Client: The target is a DUF1566 domain-containing protein from Pseudidiomarina.

Target sequence: MLIALMFRTLLAATQPGLTWHPCLLGQTLTANECTGEAQQWQWNQAKLAIGQLDAEANWRLPTVQELKRYLNSNEAPLPINGPVNSEWLLTSSVMRHGDELLVAAVHYESGKVEYLSVRDHGLVVLVHD

Starting minibinder: SLKATLKAKAKSEDELKDPELQADLMEKIVALVRKALGASDSDAVEAEVTIGGVTLEEVNNTKNAKKIVKVKVKVKVEIKDGKLVAVVDITN

Predicted structure:
């Protein structure tokens, strides 16, 4: 009972008003473990995959600030489970600059923010309100 | 048109080219536009935002959006009392 109460208090302190999916998009949650290698997505493909999820869950891409806060407050490493070609987490922020479509992305180790082409691949962690 | 003032943690106009600050400002501008126009969660807002001579267009929409509200936003940066103040001018 005391351990469970402390655990609930810790969770409330780290994720006020947001619920984060424990796994990366494309993984499977089994027995409190994320299995499968982290799948990498182009932004449009991620949006389509999210749209096929249970509509009542309201999963979405996080904003830049949500991701930065999540990465700073989350002591557990992301469950990548294998080699990846990208160290970037995609966000909901897609912008056009001239002829280029760009997505703001967050580096999951450093928290650095950079623009990627929407054609680049990145990892996805989901959130809902 | 609508004019609003946003707080920004920037010391100069050159810092407005930082992707993190630009993403933060775009999020706040879209929220301001949605409130000012009475947009529902199902409405998409497409904003063309000019920040310090750089034009960015918000392409993000809501997951259920079939209605699109297009706006043009100019952001001017003023320094007032040692603070950088973003003045937002919204035109529909």
């Amino acid at each position: 009972m005391l351990i469970a109460l402390m655990f609930r208090t810790l969770l409330a302190a780290t994720q006020p008003g947001l619920t984060w999916h424990p796994c990366l998009l494309g993984q499977t949650l089994t027995a409190n473990e994320c299995t499968g290698e982290a799948q990498q997505w182009q932004w449009n493909q991620a949006k389509l995959a999210i749209g096929q999820l249970d509509a009542e869950a309201n999963w979405r891409l996080p904003t830049v600030q949500e991701l930065k806060r999540y990465l700073n407050s989350n002591e557990a490493p992301l469950p990548i489970n294998g080699p990846v070609n990208s160290e970037w987490l995609l966000t909901s922020s897609v912008m056009r600059h001239g002829d280029e479509l760009l997505v703001a992305a967050v580096h999951y180790e450093s928290g650095k923010v950079e623009y990627l082409s929407v054609r680049d691949h990145g990892l996805v962690v989901l959130v809902h309100d | 048109s609508l004019k609003a003032t946003l707080k920004a943690k920037a010391k100069s106009e050159d810092e407005l080219k930082d992707p993190e600050l630009q993403a933060d400002l775009m999020e706040k501008i879209v929220a301001l536009v949605r409130k000012a126009l009475g947009a529902s969660d199902s409405d998409a807002v497409e904003a063309e935002v000019t920040i310090g001579g750089v034009t960015l267009e918000e392409v993000n929409n809501t997951k259920n959006a079939k209605k699109i509200v297009k706006v043009k936003v100019k952001v001017k940066v003023e320094i007032k009392d040692g603070k950088l103040v973003a003045v937002v001018d919204i035109t529909n």

Consultant: All structures and binding effects here come from computer modelling, not from measurement.

Client: What does Glu20Lys do in the binder?

Consultant: Predicted binding is much weaker. Glu20, in the binder's second helix, forms a salt bridge with target Lys68 and touches target Val113. Lysine probably turns that attraction into repulsion, and the variant has no reliable placement on the target.

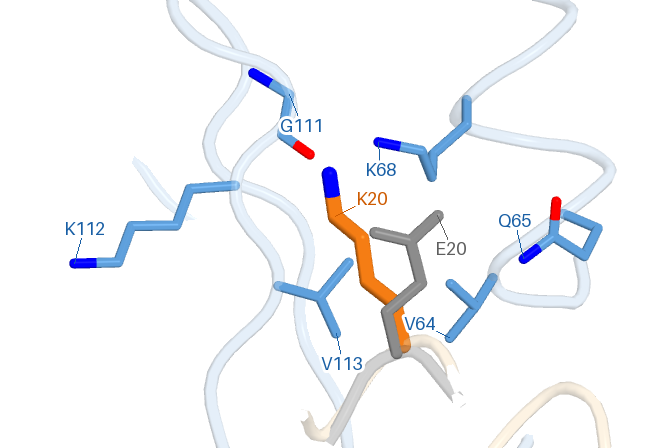
Glu20Lys overlaid on the reference pose near target Lys68 and Val113, with the old side chain gray, the new one orange and target residues blue. The close-ups each come from a single predicted structure, whose polar contacts are dashed; a bond that most other predictions lack is treated as absent in the text.

Client: And Ala23Glu, in the same helix?

Consultant: It ranks lower than the reference, still the starting design. Ala23 rests against target Val64. A larger, charged side chain may fit poorly against that hydrophobic neighbor, though the new pose is too uncertain to show it.

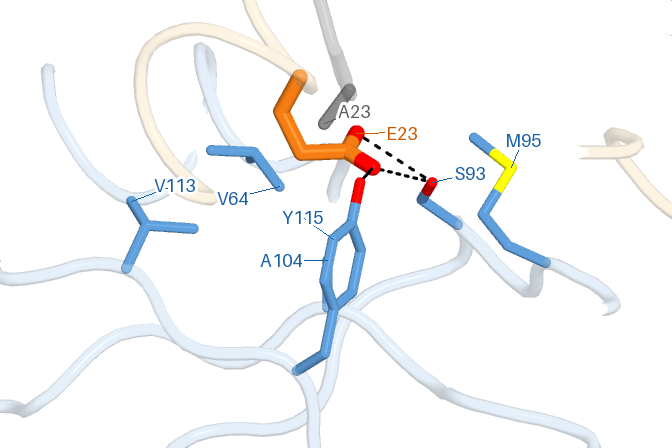
Ala23Glu with target Val64, Met95 and Val113.

Client: How does Glu57Asp fare?

Consultant: Far lower in the ranking. Glu57, in the binder's third strand, pairs backbone to backbone with target Arg96 and also forms a salt bridge with it. Aspartate keeps the charge but is shorter and less suited to strands, which may explain why no dependable pose emerges.

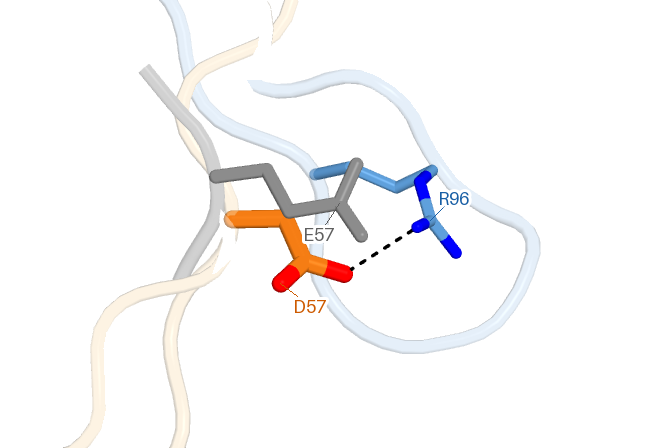
Glu57Asp beside target Arg96.

Client: What about Glu20Arg?

Consultant: Predicted binding is again much weaker, with no settled pose. Arginine, like lysine, replaces the acidic partner of target Lys68 with a positive charge, suggesting that charge matters here.

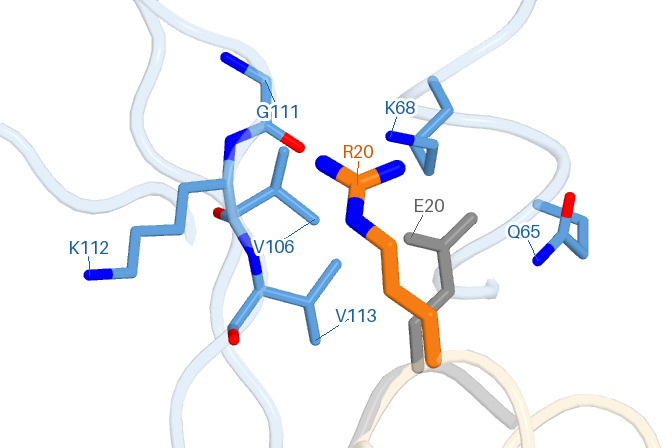
Glu20Arg overlaid on the reference pose near target Lys68 and Val113.

Client: What happens with Glu27Ala?

Consultant: The design ranks far lower. Glu27, further along the second helix, lies against target Thr63. Alanine probably cannot reach that far and offers no polar group, but the resulting complex is too uncertain to inspect.

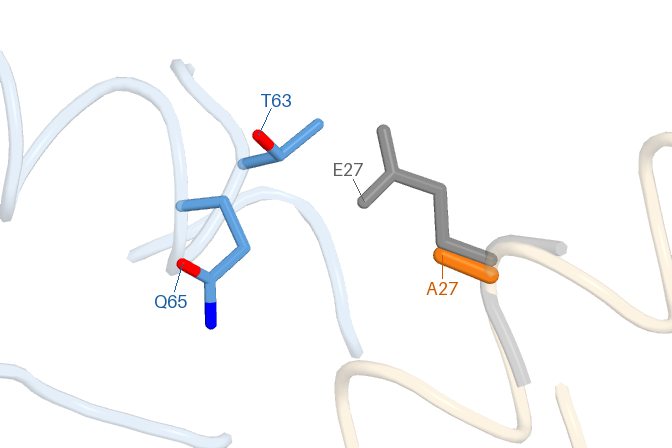
Glu27Ala overlaid on the reference pose near target Thr63 and Gln65.

Client: And its neighbor, with Lys28Asp?

Consultant: Predicted binding is stronger, and this becomes the reference. Lys28 has no consistent target contact, whereas Asp28 hydrogen-bonds to target Gln65. Binder Asp24 gains a salt bridge with target Lys68, and binder Glu27 now touches target Val64 and hydrogen-bonds to its backbone. Binder Pro19 and Met26 lose contact with target Val113 and Met95, respectively. A more acidic helix plausibly suits this positively charged stretch of the target.

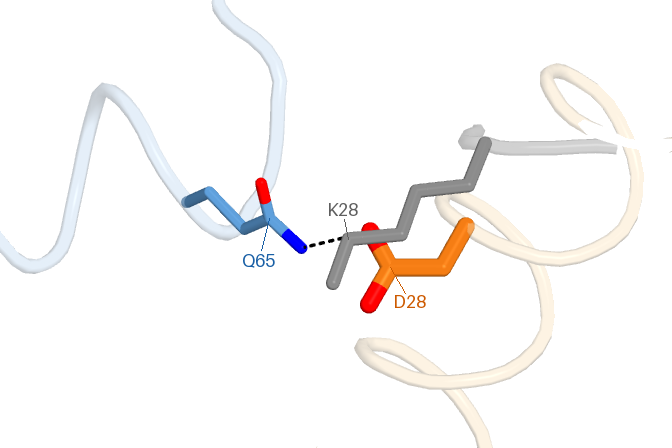
Lys28Asp beside target Gln65.

Client: With Asp28 in place, what does Glu58Phe do?

Consultant: It ranks far below the reference and cannot be placed with confidence. Glu58, in the third strand, only grazes target Val94, so its contacts do not explain the size of the drop.

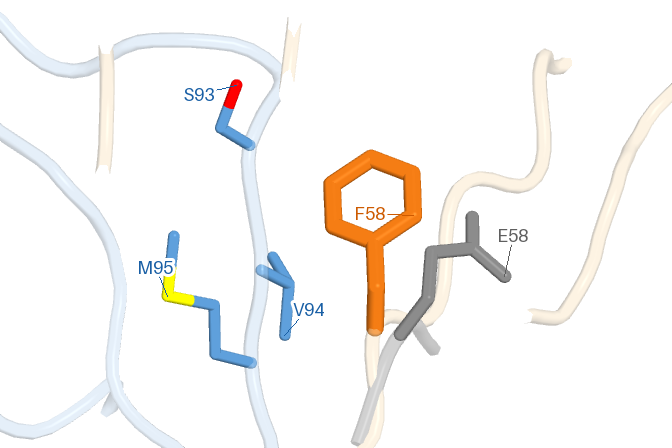
Glu58Phe with target Ser93, Val94 and Met95.

Client: How about Val59Lys on that strand?

Consultant: This ranks higher and is the new reference, with the binder in a different pose. Val59 pairs its backbone with target Val94 and lies against both it and target Met95. Lys59 instead pairs with target Ser92, touches target Trp43 and Val94, and makes a backbone hydrogen bond with target Lys47. The strand seems to slide along its partner, so the gain may reflect the whole rearrangement more than lysine's charge.

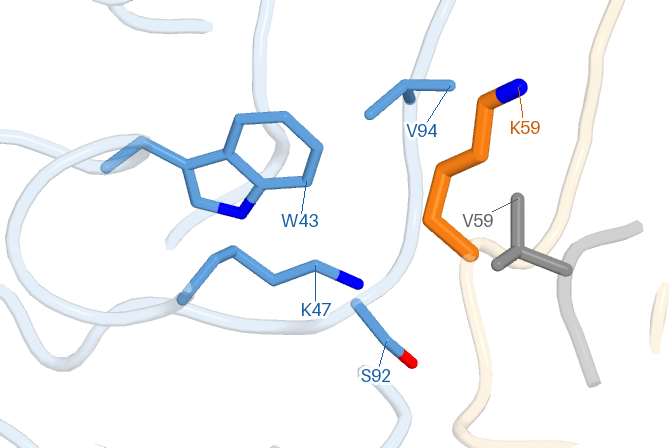
Val59Lys with target Trp43, Lys47, Ser92 and Val94, the earlier binder overlaid on the new pose.

Client: What comes of Asp41Lys + Asn60Leu?

Consultant: Predicted binding is much stronger, and both substitutions join the reference. In a binder loop, Asp41 has no regular contact, and Lys41 only brushes target Pro16 and Asp129. On the third strand, Asn60 scarcely reaches target Arg60 and Ser92, while Leu60 nestles against target Arg60 and Thr63, plausibly using their nonpolar portions.

Binder Asn61 gains hydrogen bonds to target Arg60 and Asp129, and binder Glu58 trades contact with target Thr63 for Ser92. Binder Lys59 lets go of target Trp43 and Lys47. Since the substitutions arrive together, neither can take the credit alone.

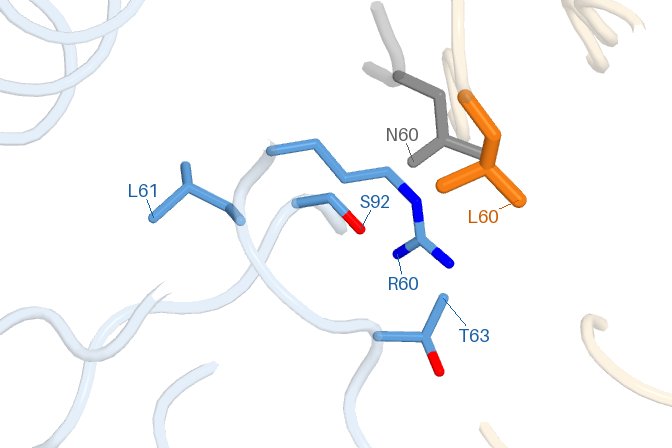
Asn60Leu with target Arg60, Thr63 and Ser92.

Client: What is the effect of Thr55Asp?

Consultant: It ranks much lower, without a trustworthy pose. In the reference, Thr55 is now the residue whose backbone pairs with target Arg96. Threonine favors strands and aspartate does not, so the pairing may suffer despite the opposite charge nearby.

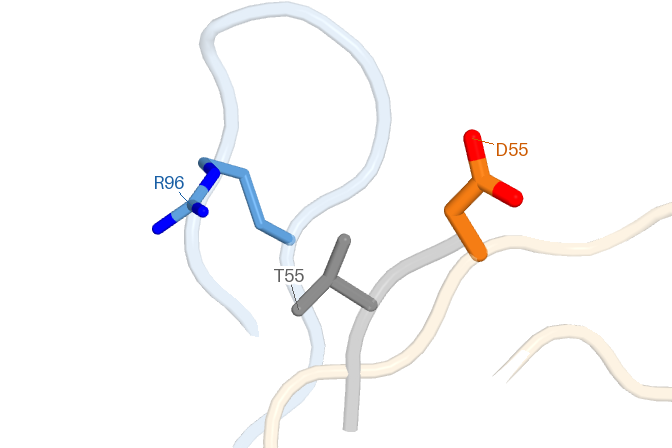
Thr55Asp beside target Arg96.

Client: And Glu57Asp on this reference?

Consultant: Predicted binding is much weaker here too, and the pose is unresolved. Glu57 now pairs with target Val94 and rests against it. With no salt bridge to lose this time, aspartate's shorter reach or poor strand preference is the likelier cause.

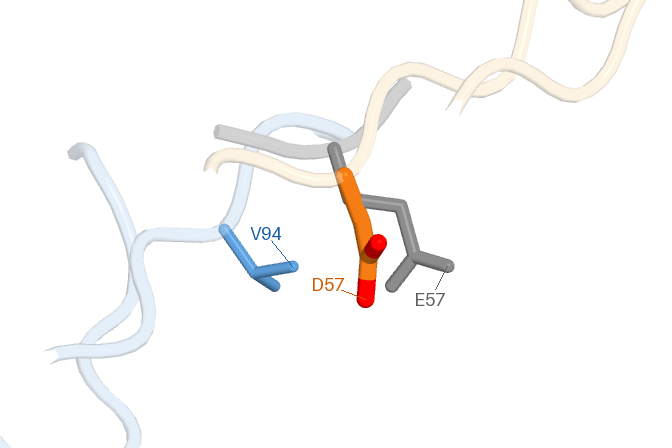
Glu57Asp overlaid on the reference pose beside target Val94.

Client: How does Glu27Leu + Glu57Tyr compare?

Consultant: It falls far down the ranking, with no convincing complex. Binder Glu27 now lies against target Gln65 and forms a salt bridge with target Arg69, which leucine cannot make. Tyrosine puts a bulky ring where Glu57 meets target Val94. Either could be responsible.

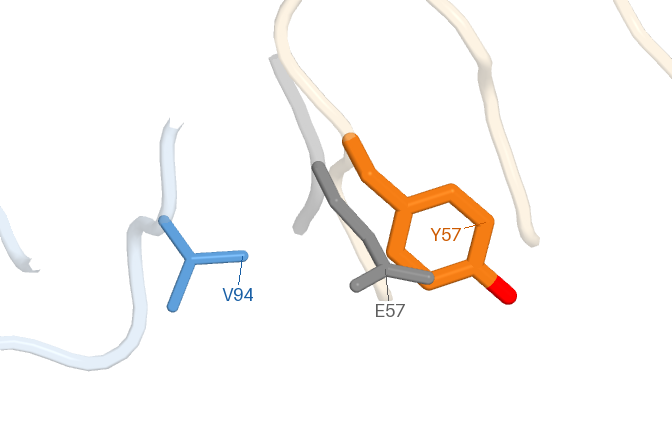
Glu57Tyr from the double substitution, overlaid on the reference pose beside target Val94.

Client: What about Gln22Arg?

Consultant: The prediction is for much weaker binding. Gln22, in the second helix, hydrogen-bonds to target Tyr115. Arginine is longer, charged and unable to accept a hydrogen bond through its side chain, so it may not reproduce that link. Its placement remains uncertain.

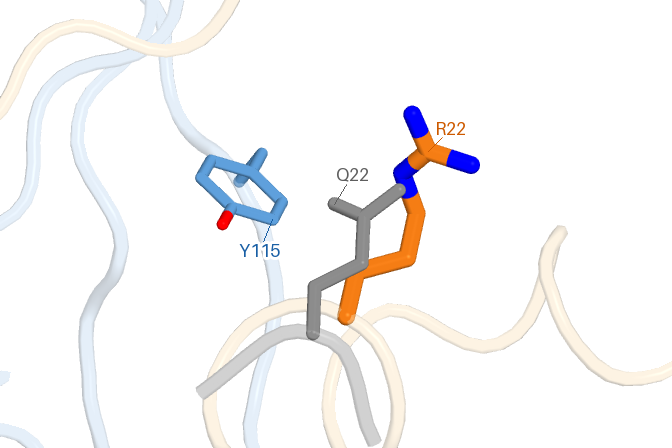
Gln22Arg beside target Tyr115.

Client: And Glu57Tyr by itself?

Consultant: It ranks far lower, again with no reliable pose. Replacing this partner of target Val94 is therefore enough for a large drop, leaving the effect of Glu27Leu unknown. Tyrosine suits strands, so strand preference cannot be the whole story.

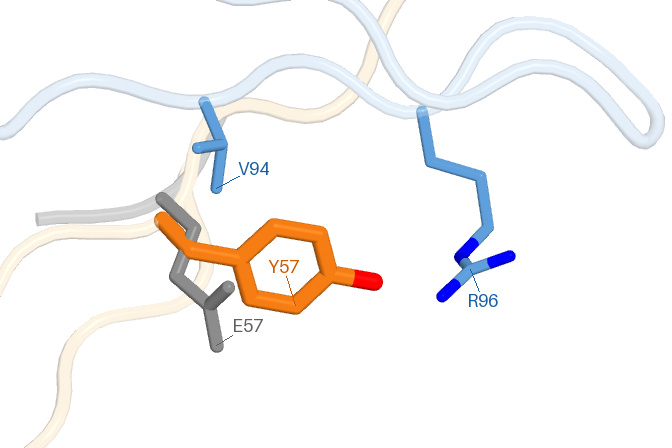
Glu57Tyr with target Val94 and Arg96.

Client: What does Glu57Leu give?

Consultant: Much weaker predicted binding. Leu57 keeps both the backbone pairing and the contact with target Val94. However, binder Glu58 loses its contact with target Ser92, and binder Leu60 and Asn61 lose theirs with target Arg60. Taken with aspartate and tyrosine, this suggests that glutamate's length and charge together help seat the strand, though the contacts do not show how.

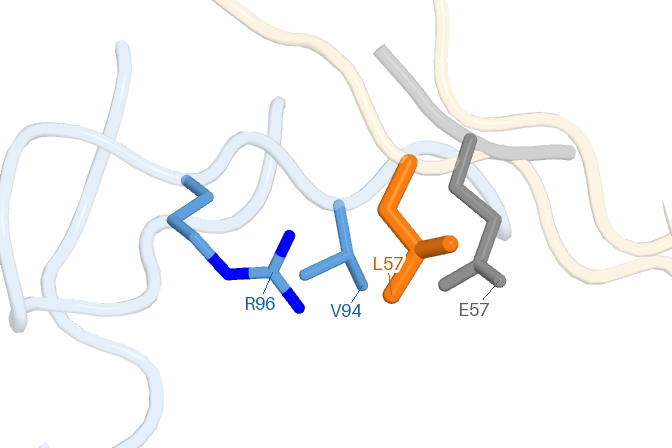
Glu57Leu with target Val94 and Arg96.

Client: And Pro19Leu?

Consultant: That design ranks far lower and has no well-defined pose. Pro19, in the second helix, sits against target Val113, Glu114 and Tyr115. Its compact, rigid ring may fit that strand surface and shape the helix in a way leucine cannot.

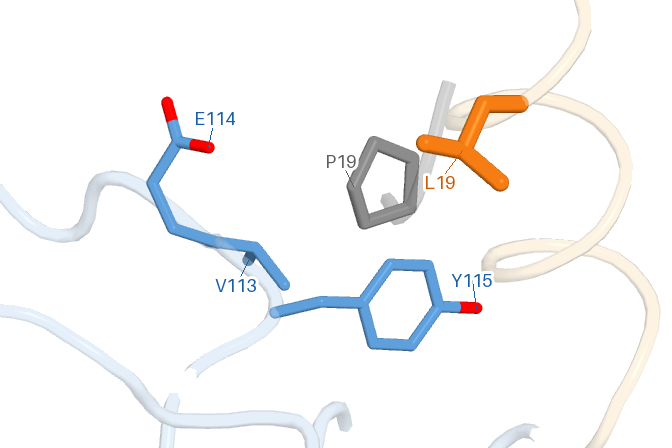
Pro19Leu overlaid on the reference pose near target Val113, Glu114 and Tyr115.

Client: Which design is best overall?

Consultant: The one carrying Lys28Asp + Asp41Lys + Val59Lys + Asn60Leu. It ranks far above the start, and its interface is predicted with confidence.

Final sequence: SLKATLKAKAKSEDELKDPELQADLMEDIVALVRKALGASKSDAVEAEVTIGGVTLEEKLNTKNAKKIVKVKVKVKVEIKDGKLVAVVDITN

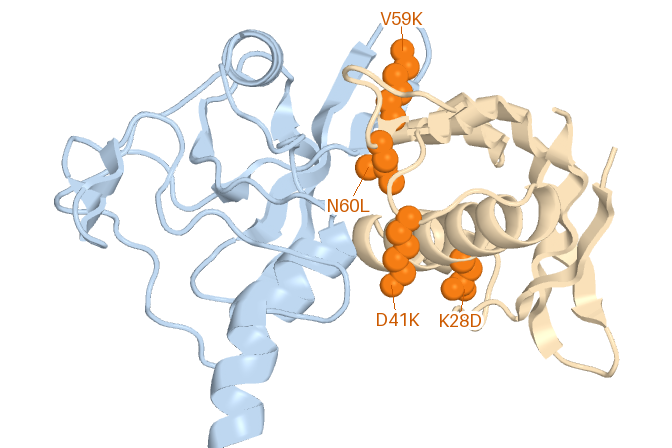
The final complex, with the target pale blue, the binder pale orange and side chains that differ from the start as orange spheres.

Client: What does this target want from a binder?

Consultant: The predictions favor a helix and a strand working together. On the binder's helix, they favor acidic residues facing the target's helix: Glu20 for Lys68, Glu27 for Arg69 and Asp24 for Gln65. Asp28 is preferred to lysine, although it makes no steady contact in the final complex. Compact Pro19 and Ala23 fit against target Val113 to Tyr115 and Val64, respectively, while Gln22 supplies a hydrogen bond to target Tyr115.

On the binder's strand, they favor Thr55 and Glu57 pairing with the backbone of target Arg96 and Val94, in the arrangement that accompanies Lys59. Hydrophobic binder Val54 and Leu56 cover target Met95, and polar binder Glu58 hydrogen-bonds to target Ser92 and Ser93. Binder Leu60 and Asn61 engage target Arg60, and binder Lys63 hydrogen-bonds to the backbone of target Gly51 and Leu53.

In the binder, the predictions argue against positive charge at 20 or 22, leucine at 19, glutamate at 23, alanine at 27, aspartate at 55 and phenylalanine at 58. At 57, they favor glutamate over aspartate, tyrosine and leucine alike.